Engineer: The starting design is a nanobody against a bacterial carrier domain-containing protein.

The target sequence is MDLEKKMELLSELLELEISDFSPETNLDDLEEWDSLAAISYVVMMDEEFGIVANPDDIKKFKTIQDILDTMN

The starting nanobody is QVQLQESGGGLVQAGGSLRLSCAASERISSFKAVGWYRQAPGKEREFVATILRSGTTVYADSVKGRFTISRDNAKNTVYLQMNSLKPEDTAVYYCAAFLLARGRYYRYWGQGTQVTVSS

Backbone model:
Amino acid sequence: MDLEKKMELLSELLELEISDFSPETNLDDLEEWDSLAAISYVVMMDEEFGIVANPDDIKKFKTIQDILDTMN
Amino acid sequence: QVQLQESGGGLVQAGGSLRLSCAASERISSFKAVGWYRQAPGKEREFVATILRSGTTVYADSVKGRFTISRDNAKNTVYLQMNSLKPEDTAVYYCAAFLLARGRYYRYWGQGTQVTVSS
């Protein structure tokens, strides 16, 4: 999956426009990245990548790029 | 609007068991995921367990092997069976549900139920 599609998925997950964030954006700056976003991430990883993700792992993410790196 | 109602909390001795229930006002099969979070005083709300629409279950490392999430679509209810309880499991437990509709993500919380594990 290319970067453009990954960013589109994250735009839908975060309810943000593509222009509102970038791979370098700090997750601490996004109020949309909250505790319930963990469930949204798990669902996305299952539906799009067939991966069973653990929400505990997302605590280590610092930037959007960290999320993108898992979307394979 | 979607409403989630937790029940089954209480006081229990260490090593004991409790079963939490989360009843939904809409069909539970409509959600992509339903799960449990917990929050102890002075701590962040943390993930406990979730069951995906597919039936796949995911657990926090701290509860694996002790907690079991399940669902009953006929009763519109998700359960958390908690065995071998420890004092560190003491928290308010929240049911949470995730819905994807028309390309948008919707998230819902219950009011919480207290679980207290005494040594």

How does it sit?

Analyst: Everything said here about structure and binding comes from computational prediction, not measurement. Numbering runs sequentially along each chain, not by an antibody scheme.

The binder covers a mostly helical surface. In CDR1, Lys32 lies against target Val43 and forms a salt bridge with Glu47. In CDR2, Leu52, Thr56 and Val58 meet target Asp46, Val52 and Pro55, respectively. In CDR3, Phe98 rests on target Ile39 and Ser40, Tyr105 on target Glu12 and Leu13, and Arg107 on target Leu36. Framework residues Tyr37, Phe47 and Trp109 add contacts with target Ser35, Leu36, Ile39 and Pro55.

Engineer: The first round changes binder lysine 32 to asparagine. What happens?

Analyst: That is predicted to strengthen binding, and the variant becomes the working design. Asn32 still lies against target Val43 and Glu47, with a hydrogen bond to Glu47 replacing the salt bridge. A short, neutral amide may fit here better than a long, charged chain.

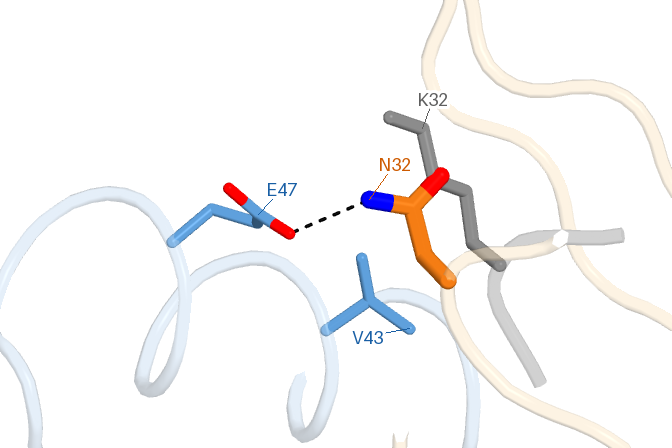
Lysine 32 to asparagine, with the old side chain gray, the new one orange, and target Val43 and Glu47 blue. Only one of the repeated predictions is pictured each time, with dashes for its possible hydrogen bonds; the text goes by what most predictions agree on, which may be fewer bonds.

Engineer: What about glycine 103 to asparagine, in CDR3?

Analyst: Predicted binding is about the same, so Gly103 stays. Either residue only grazes target Glu12, and the added amide finds no firm partner.

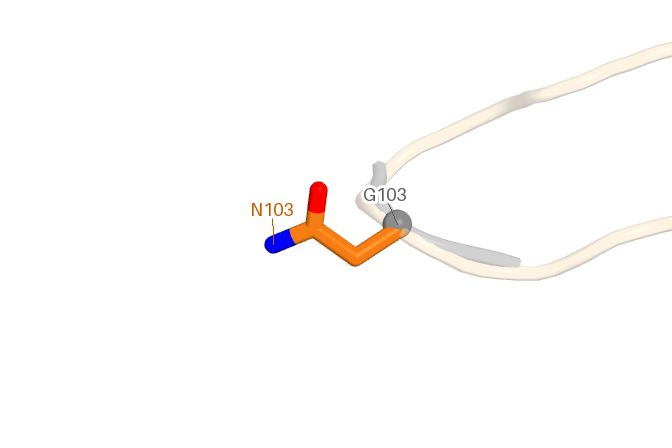
Glycine 103 to asparagine, with no target residue near enough to draw.

Engineer: And valine 58 to glutamine with phenylalanine 98 to tyrosine?

Analyst: The pair gives a poorer predicted binder and is dropped. Val58 rested on target Pro55 and Phe98 on target Ile39, whereas the variant cannot be placed reliably. Both substitutions bring polar groups to nonpolar contacts, which could be costly, but neither can be blamed individually.

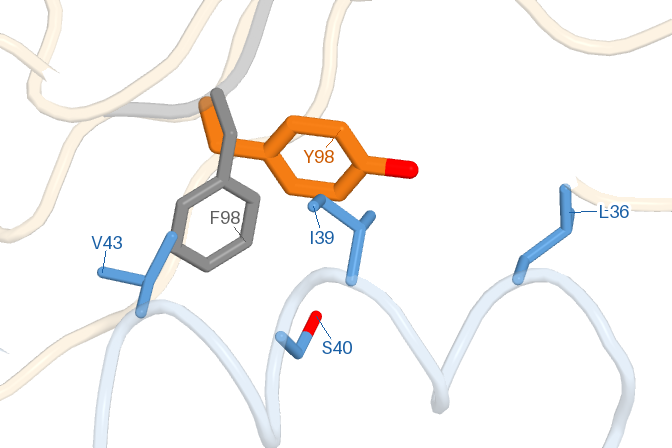
Phenylalanine 98 to tyrosine, with target Leu36, Ile39, Ser40 and Val43.

Engineer: How does arginine 104 to lysine fare?

Analyst: It makes little predicted difference and is not kept. Arg104 in CDR3 brushes target Glu12, while lysine retains the positive charge but has no lasting contact. There seems to be little to lose.

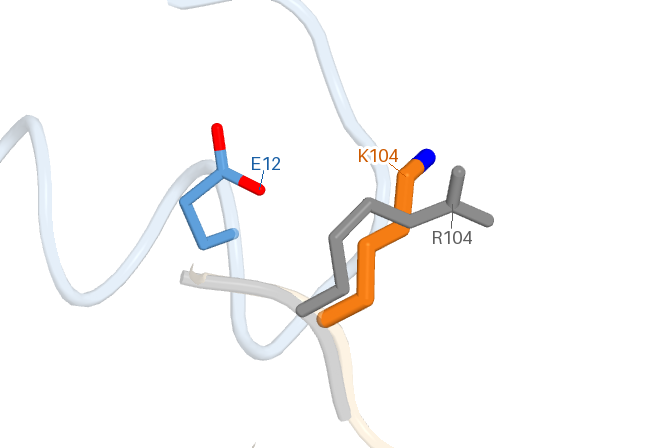
Arginine 104 to lysine, beside target Glu12.

Engineer: Suppose we change leucine 100 to methionine in the same loop.

Analyst: Predicted binding holds level, and Leu100 stays. Both side chains lie against target Glu47, and binder Tyr105 picks up target Met44. Exchanging one nonpolar chain for another leaves the chemistry beside that carboxylate much as it was.

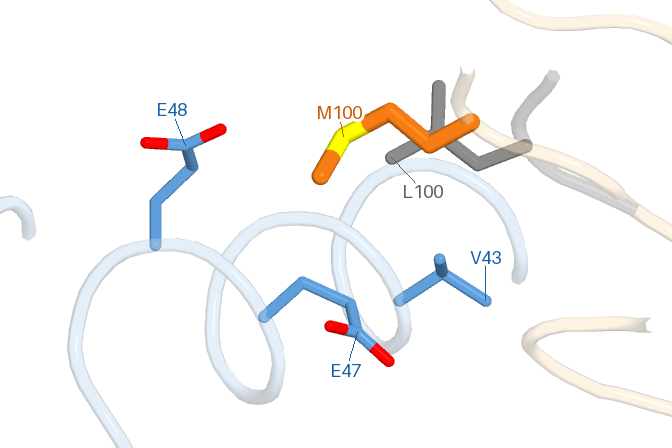
Leucine 100 to methionine, with target Val43, Glu47 and Glu48.

Engineer: This round combines asparagine 32 to arginine, leucine 52 to isoleucine and arginine 53 to tyrosine. What follows?

Analyst: Together they are predicted to weaken binding, so the working design stands. Arg32 trades the hydrogen bond to target Glu47 for a salt bridge. Ile52 keeps target Asp46 and adds Val42, while Tyr53 loses the arginine's faint touch on target Glu47. Binder Leu100 also leaves Glu47, and binder Arg107 loses a hydrogen bond to target Ser40. This fits a preference for a short residue at 32, though the round cannot isolate it.

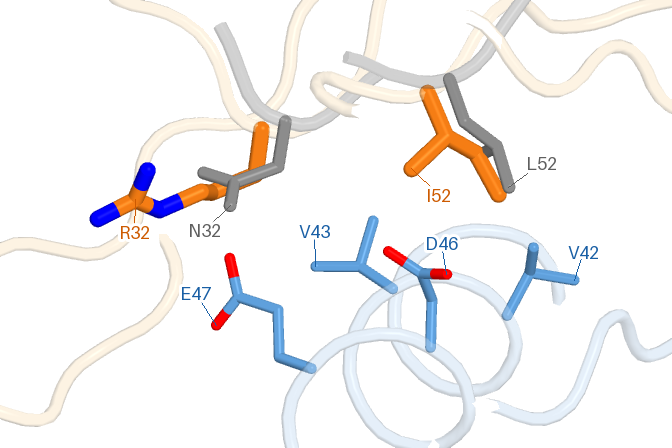
Asparagine 32 to arginine and leucine 52 to isoleucine, with target Val42, Val43, Asp46 and Glu47.

Engineer: What comes of threonine 50 to glycine, leucine 52 to proline and tyrosine 105 to isoleucine?

Analyst: That variant is a poorer predicted binder and is set aside. Previously Thr50 met target Ile39, Leu52 met target Asp46, and Tyr105 covered target Glu12, Leu13 and Ser40. Now no dependable binding arrangement emerges. Glycine loosens a backbone and proline constrains it, so CDR2 may change shape, but losing the aromatic ring could matter as much.

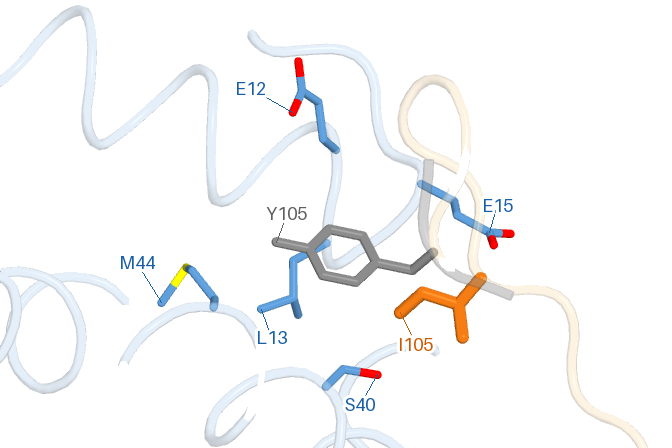
Tyrosine 105 to isoleucine, with target Glu12, Leu13, Glu15, Ser40 and Met44.

Engineer: And leucine 100 to arginine?

Analyst: It is predicted to strengthen binding greatly and joins the working design. Where leucine simply leaned on target Glu47, arginine forms salt bridges with target Glu12, Glu47 and Glu48 and lies against Val43 and Glu48. Elsewhere, binder Arg104 gains a salt bridge to target Glu15, and binder Tyr105 reaches target Val43.

Arginine ends in a broad, positive guanidinium group that can engage several carboxylates at once. Since methionine made little difference here, the likely benefit is charge delivered into an acidic cluster, more than length alone.

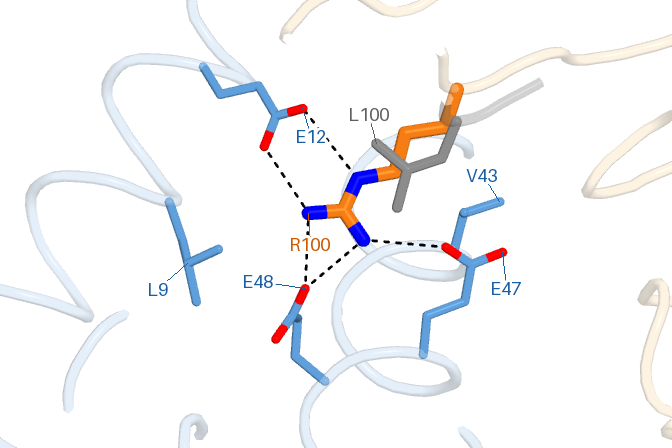
Leucine 100 to arginine, with target Leu9, Glu12, Val43, Glu47 and Glu48.

Engineer: How about threonine 50 to valine with tyrosine 59 to lysine?

Analyst: The prediction scarcely moves, and neither is kept. Position 50 eases away from target Ile39, and the backbone hydrogen bond between position 59 and target Asn54 fades to a light touch. Meanwhile binder Tyr37 gains a hydrogen bond to the backbone of target Ser35, and binder Phe47 meets target Ile39. The gains may offset the losses.

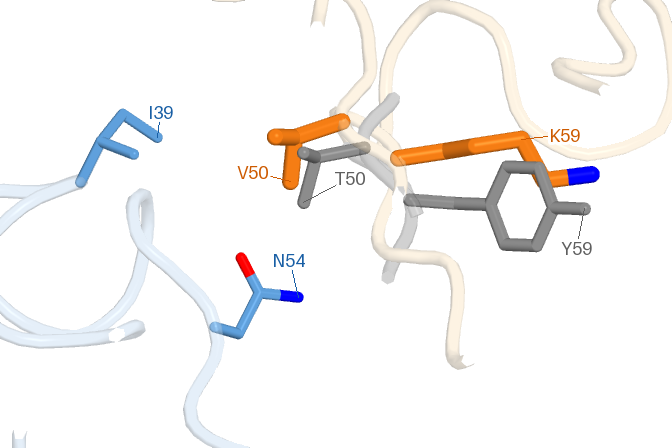
Threonine 50 to valine and tyrosine 59 to lysine, with target Ile39 and Asn54.

Engineer: Next are threonine 56 to asparagine and phenylalanine 98 to leucine. How do they do?

Analyst: They make a better predicted binder, and both carry forward. Asn56 keeps target Val52 and adds a hydrogen bond to target Asp46, which binder Ser54 now also bonds. Leu98 covers target Ile39, Ser40 and Val43 as the ring did, although binder Arg100 slips off Val43. The new bonding around Asp46 is a plausible cause, but so is an easier fit at 98.

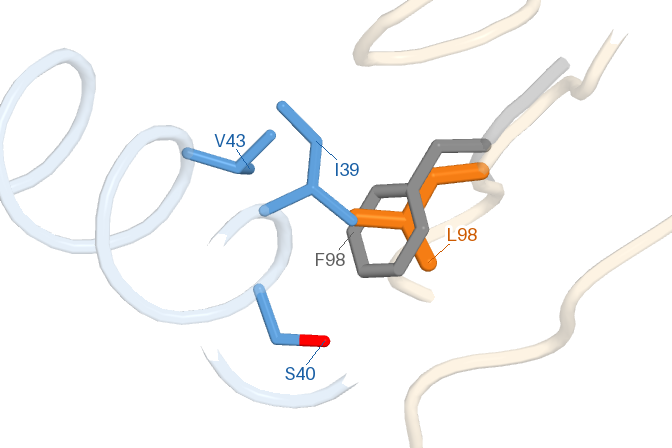
Phenylalanine 98 to leucine, with target Ile39, Ser40 and Val43.

Engineer: What does serine 54 to arginine do?

Analyst: It leaves predicted binding about level, so Ser54 remains. In place of serine's hydrogen bond, arginine makes a salt bridge with target Asp46 and bonds to its backbone. However, binder Asn56 loses its own bond to Asp46, so the neighbors may be competing for one partner.

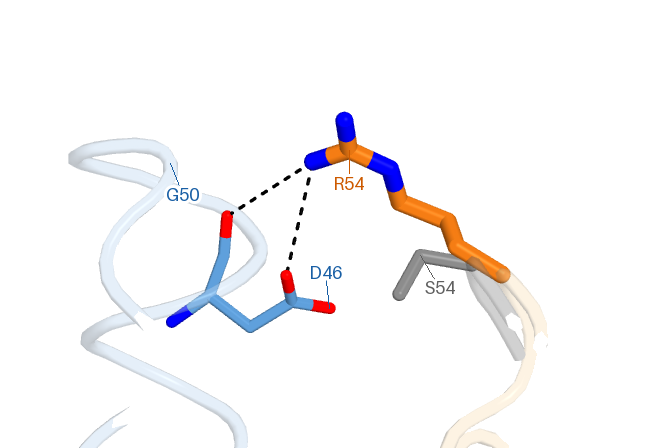
Serine 54 to arginine, with target Asp46 and Gly50.

Engineer: And leucine 98 to methionine?

Analyst: This is an equally good predicted binder, or nearly so, and Leu98 stays. Both residues cover target Ile39, Ser40 and Val43, suggesting that this patch accepts more than one nonpolar shape.

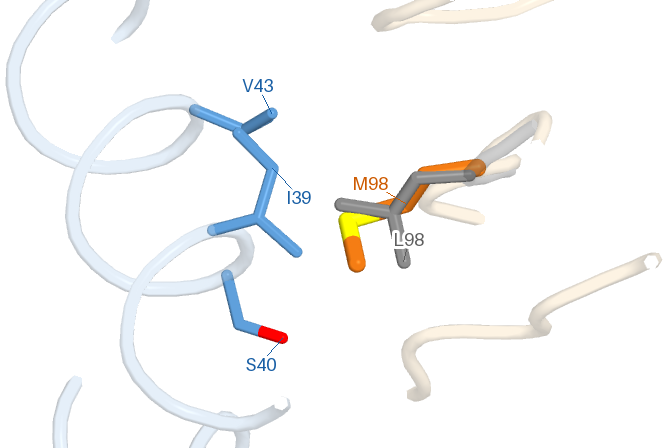
Leucine 98 to methionine, with target Ile39, Ser40 and Val43.

Engineer: What is the effect of arginine 107 to valine?

Analyst: No clear change in binding is predicted, and the substitution is not adopted. Valine still touches target Leu36 but gives up the hydrogen bonds to that residue's backbone and to target Ser40. Binder Trp109 also leaves Leu36. Those bonds may bring little net benefit, perhaps because water can replace them.

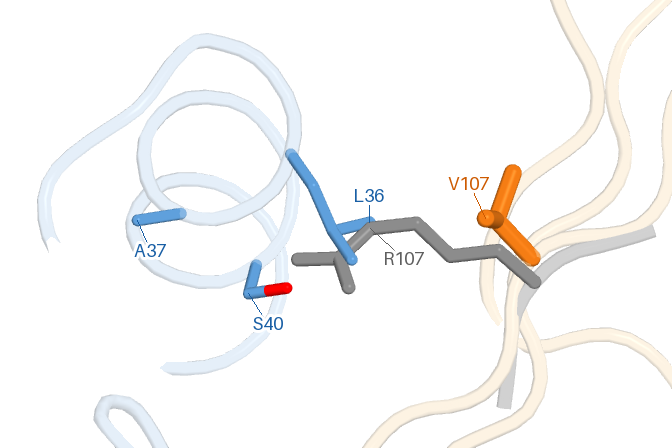
Arginine 107 to valine, with target Leu36, Ala37 and Ser40.

Engineer: What about tyrosine 105 to phenylalanine?

Analyst: Predicted binding is much the same, so Tyr105 remains. Either ring lies across target Glu12, Leu13, Ser40 and Val43, which suggests the hydroxyl contributes little.

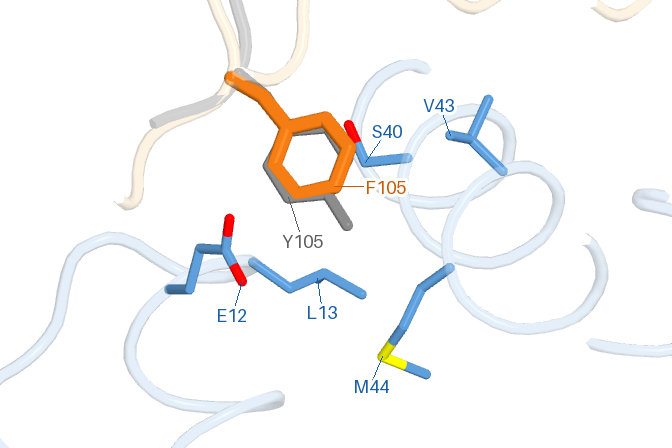
Tyrosine 105 to phenylalanine, with target Glu12, Leu13, Ser40, Val43 and Met44.

Engineer: And tyrosine 59 to arginine?

Analyst: It is predicted neither to strengthen nor to weaken binding appreciably, and Tyr59 stays. In this working design the tyrosine only skims target Asn54, and arginine does no more.

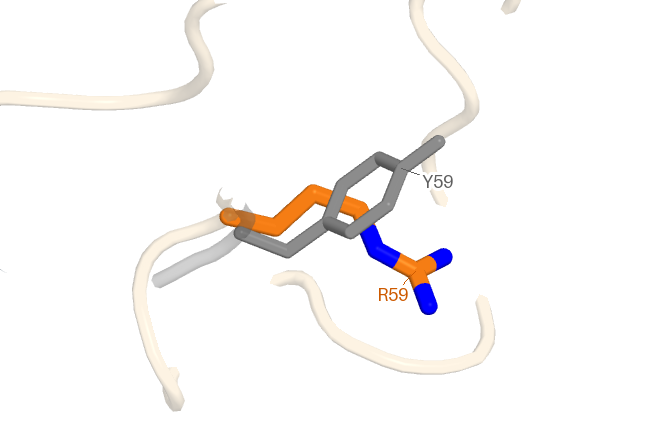
Tyrosine 59 to arginine, with no target residue near enough to draw.

Engineer: How do asparagine 32 to lysine and arginine 53 to alanine fare together?

Analyst: They are predicted to weaken binding, and both are discarded. Lys32 keeps target Val43 and swaps the hydrogen bond to target Glu47 for a salt bridge. Ala53 loses the salt bridge that Arg53 makes with Glu47 in the working design, and binder Arg100 no longer nestles against target Glu48. The first round suggests lysine bears some of the cost, and removing Arg53 may add to it.

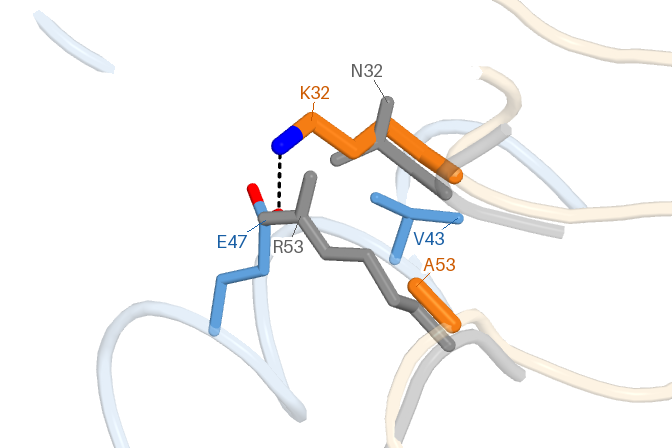
Asparagine 32 to lysine and arginine 53 to alanine, with target Val43 and Glu47.

Engineer: What happens with leucine 98 to isoleucine, arginine 102 to leucine and arginine 107 to phenylalanine?

Analyst: The result is a better predicted binder and becomes the working design. Ile98 keeps target Ile39 and Val43 but leaves Ser40. Position 102 has no lasting target contact before or after. Phe107 rests on target Leu36 without arginine's hydrogen bonds, and binder Phe47 replaces binder Thr50 against target Ile39. A closer nonpolar match around Leu36 and Ile39 is possible, but the contacts do not clearly explain the gain or single out a substitution.

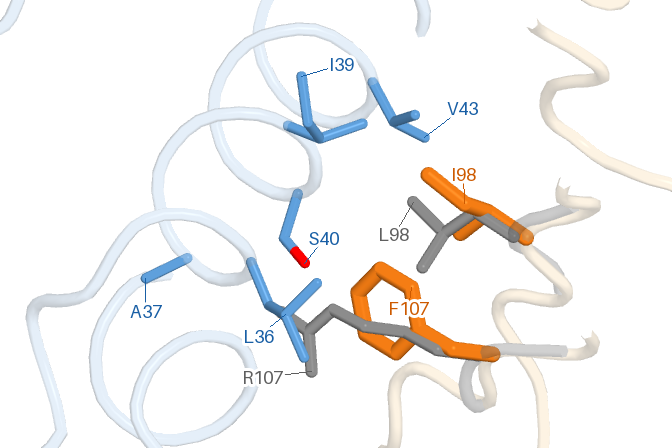
Leucine 98 to isoleucine and arginine 107 to phenylalanine, with target Leu36, Ala37, Ile39, Ser40 and Val43.

Engineer: Which design ranks best overall?

Analyst: That working design, a far better predicted binder than the start, with a confidently modelled interface. It differs from the start by Asn32, Asn56, Ile98, Arg100, Leu102 and Phe107.

Its sequence is QVQLQESGGGLVQAGGSLRLSCAASERISSFNAVGWYRQAPGKEREFVATILRSGNTVYADSVKGRFTISRDNAKNTVYLQMNSLKPEDTAVYYCAAILRALGRYYFYWGQGTQVTVSS

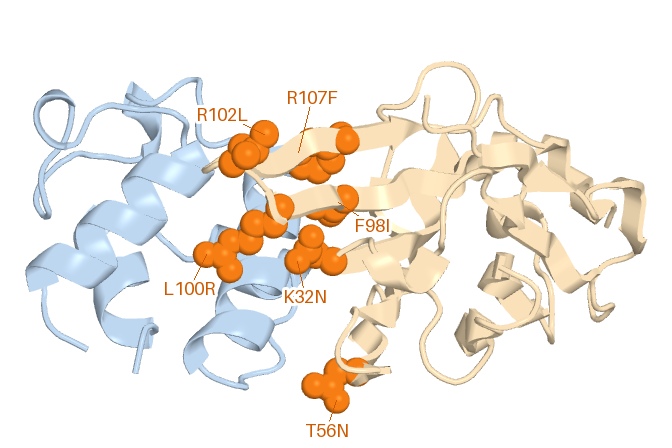
The final complex, with the target pale blue, the binder pale orange and side chains that differ from the start as orange spheres.

Engineer: So what does this target want from a binder?

Analyst: Above all, the predictions favor arginine at binder position 100, reaching target Glu12, Glu47 and Glu48. Nearby they favor asparagine at 32, which shares target Glu47 with binder Arg53, while short hydrogen-bond donors at 54 and 56 suit target Asp46.

On the nonpolar stretch, they favor a hydrophobic residue at binder position 98 against target Ile39 and Val43, supported by framework Tyr37 and Phe47. Phenylalanine at 107 suits target Leu36, though its separate contribution is unknown. At 105, either tyrosine or phenylalanine serves over target Glu12 and Leu13.

They argue against adding positive charge merely because the target is acidic: lysine at 32 is poorer than asparagine, and arginine at 54 gains nothing despite its salt bridge. Less certainly, since these substitutions come in groups, they discourage polar groups at 58 and 98, glycine at 50 with proline at 52, and removing Arg53 or the ring at 105.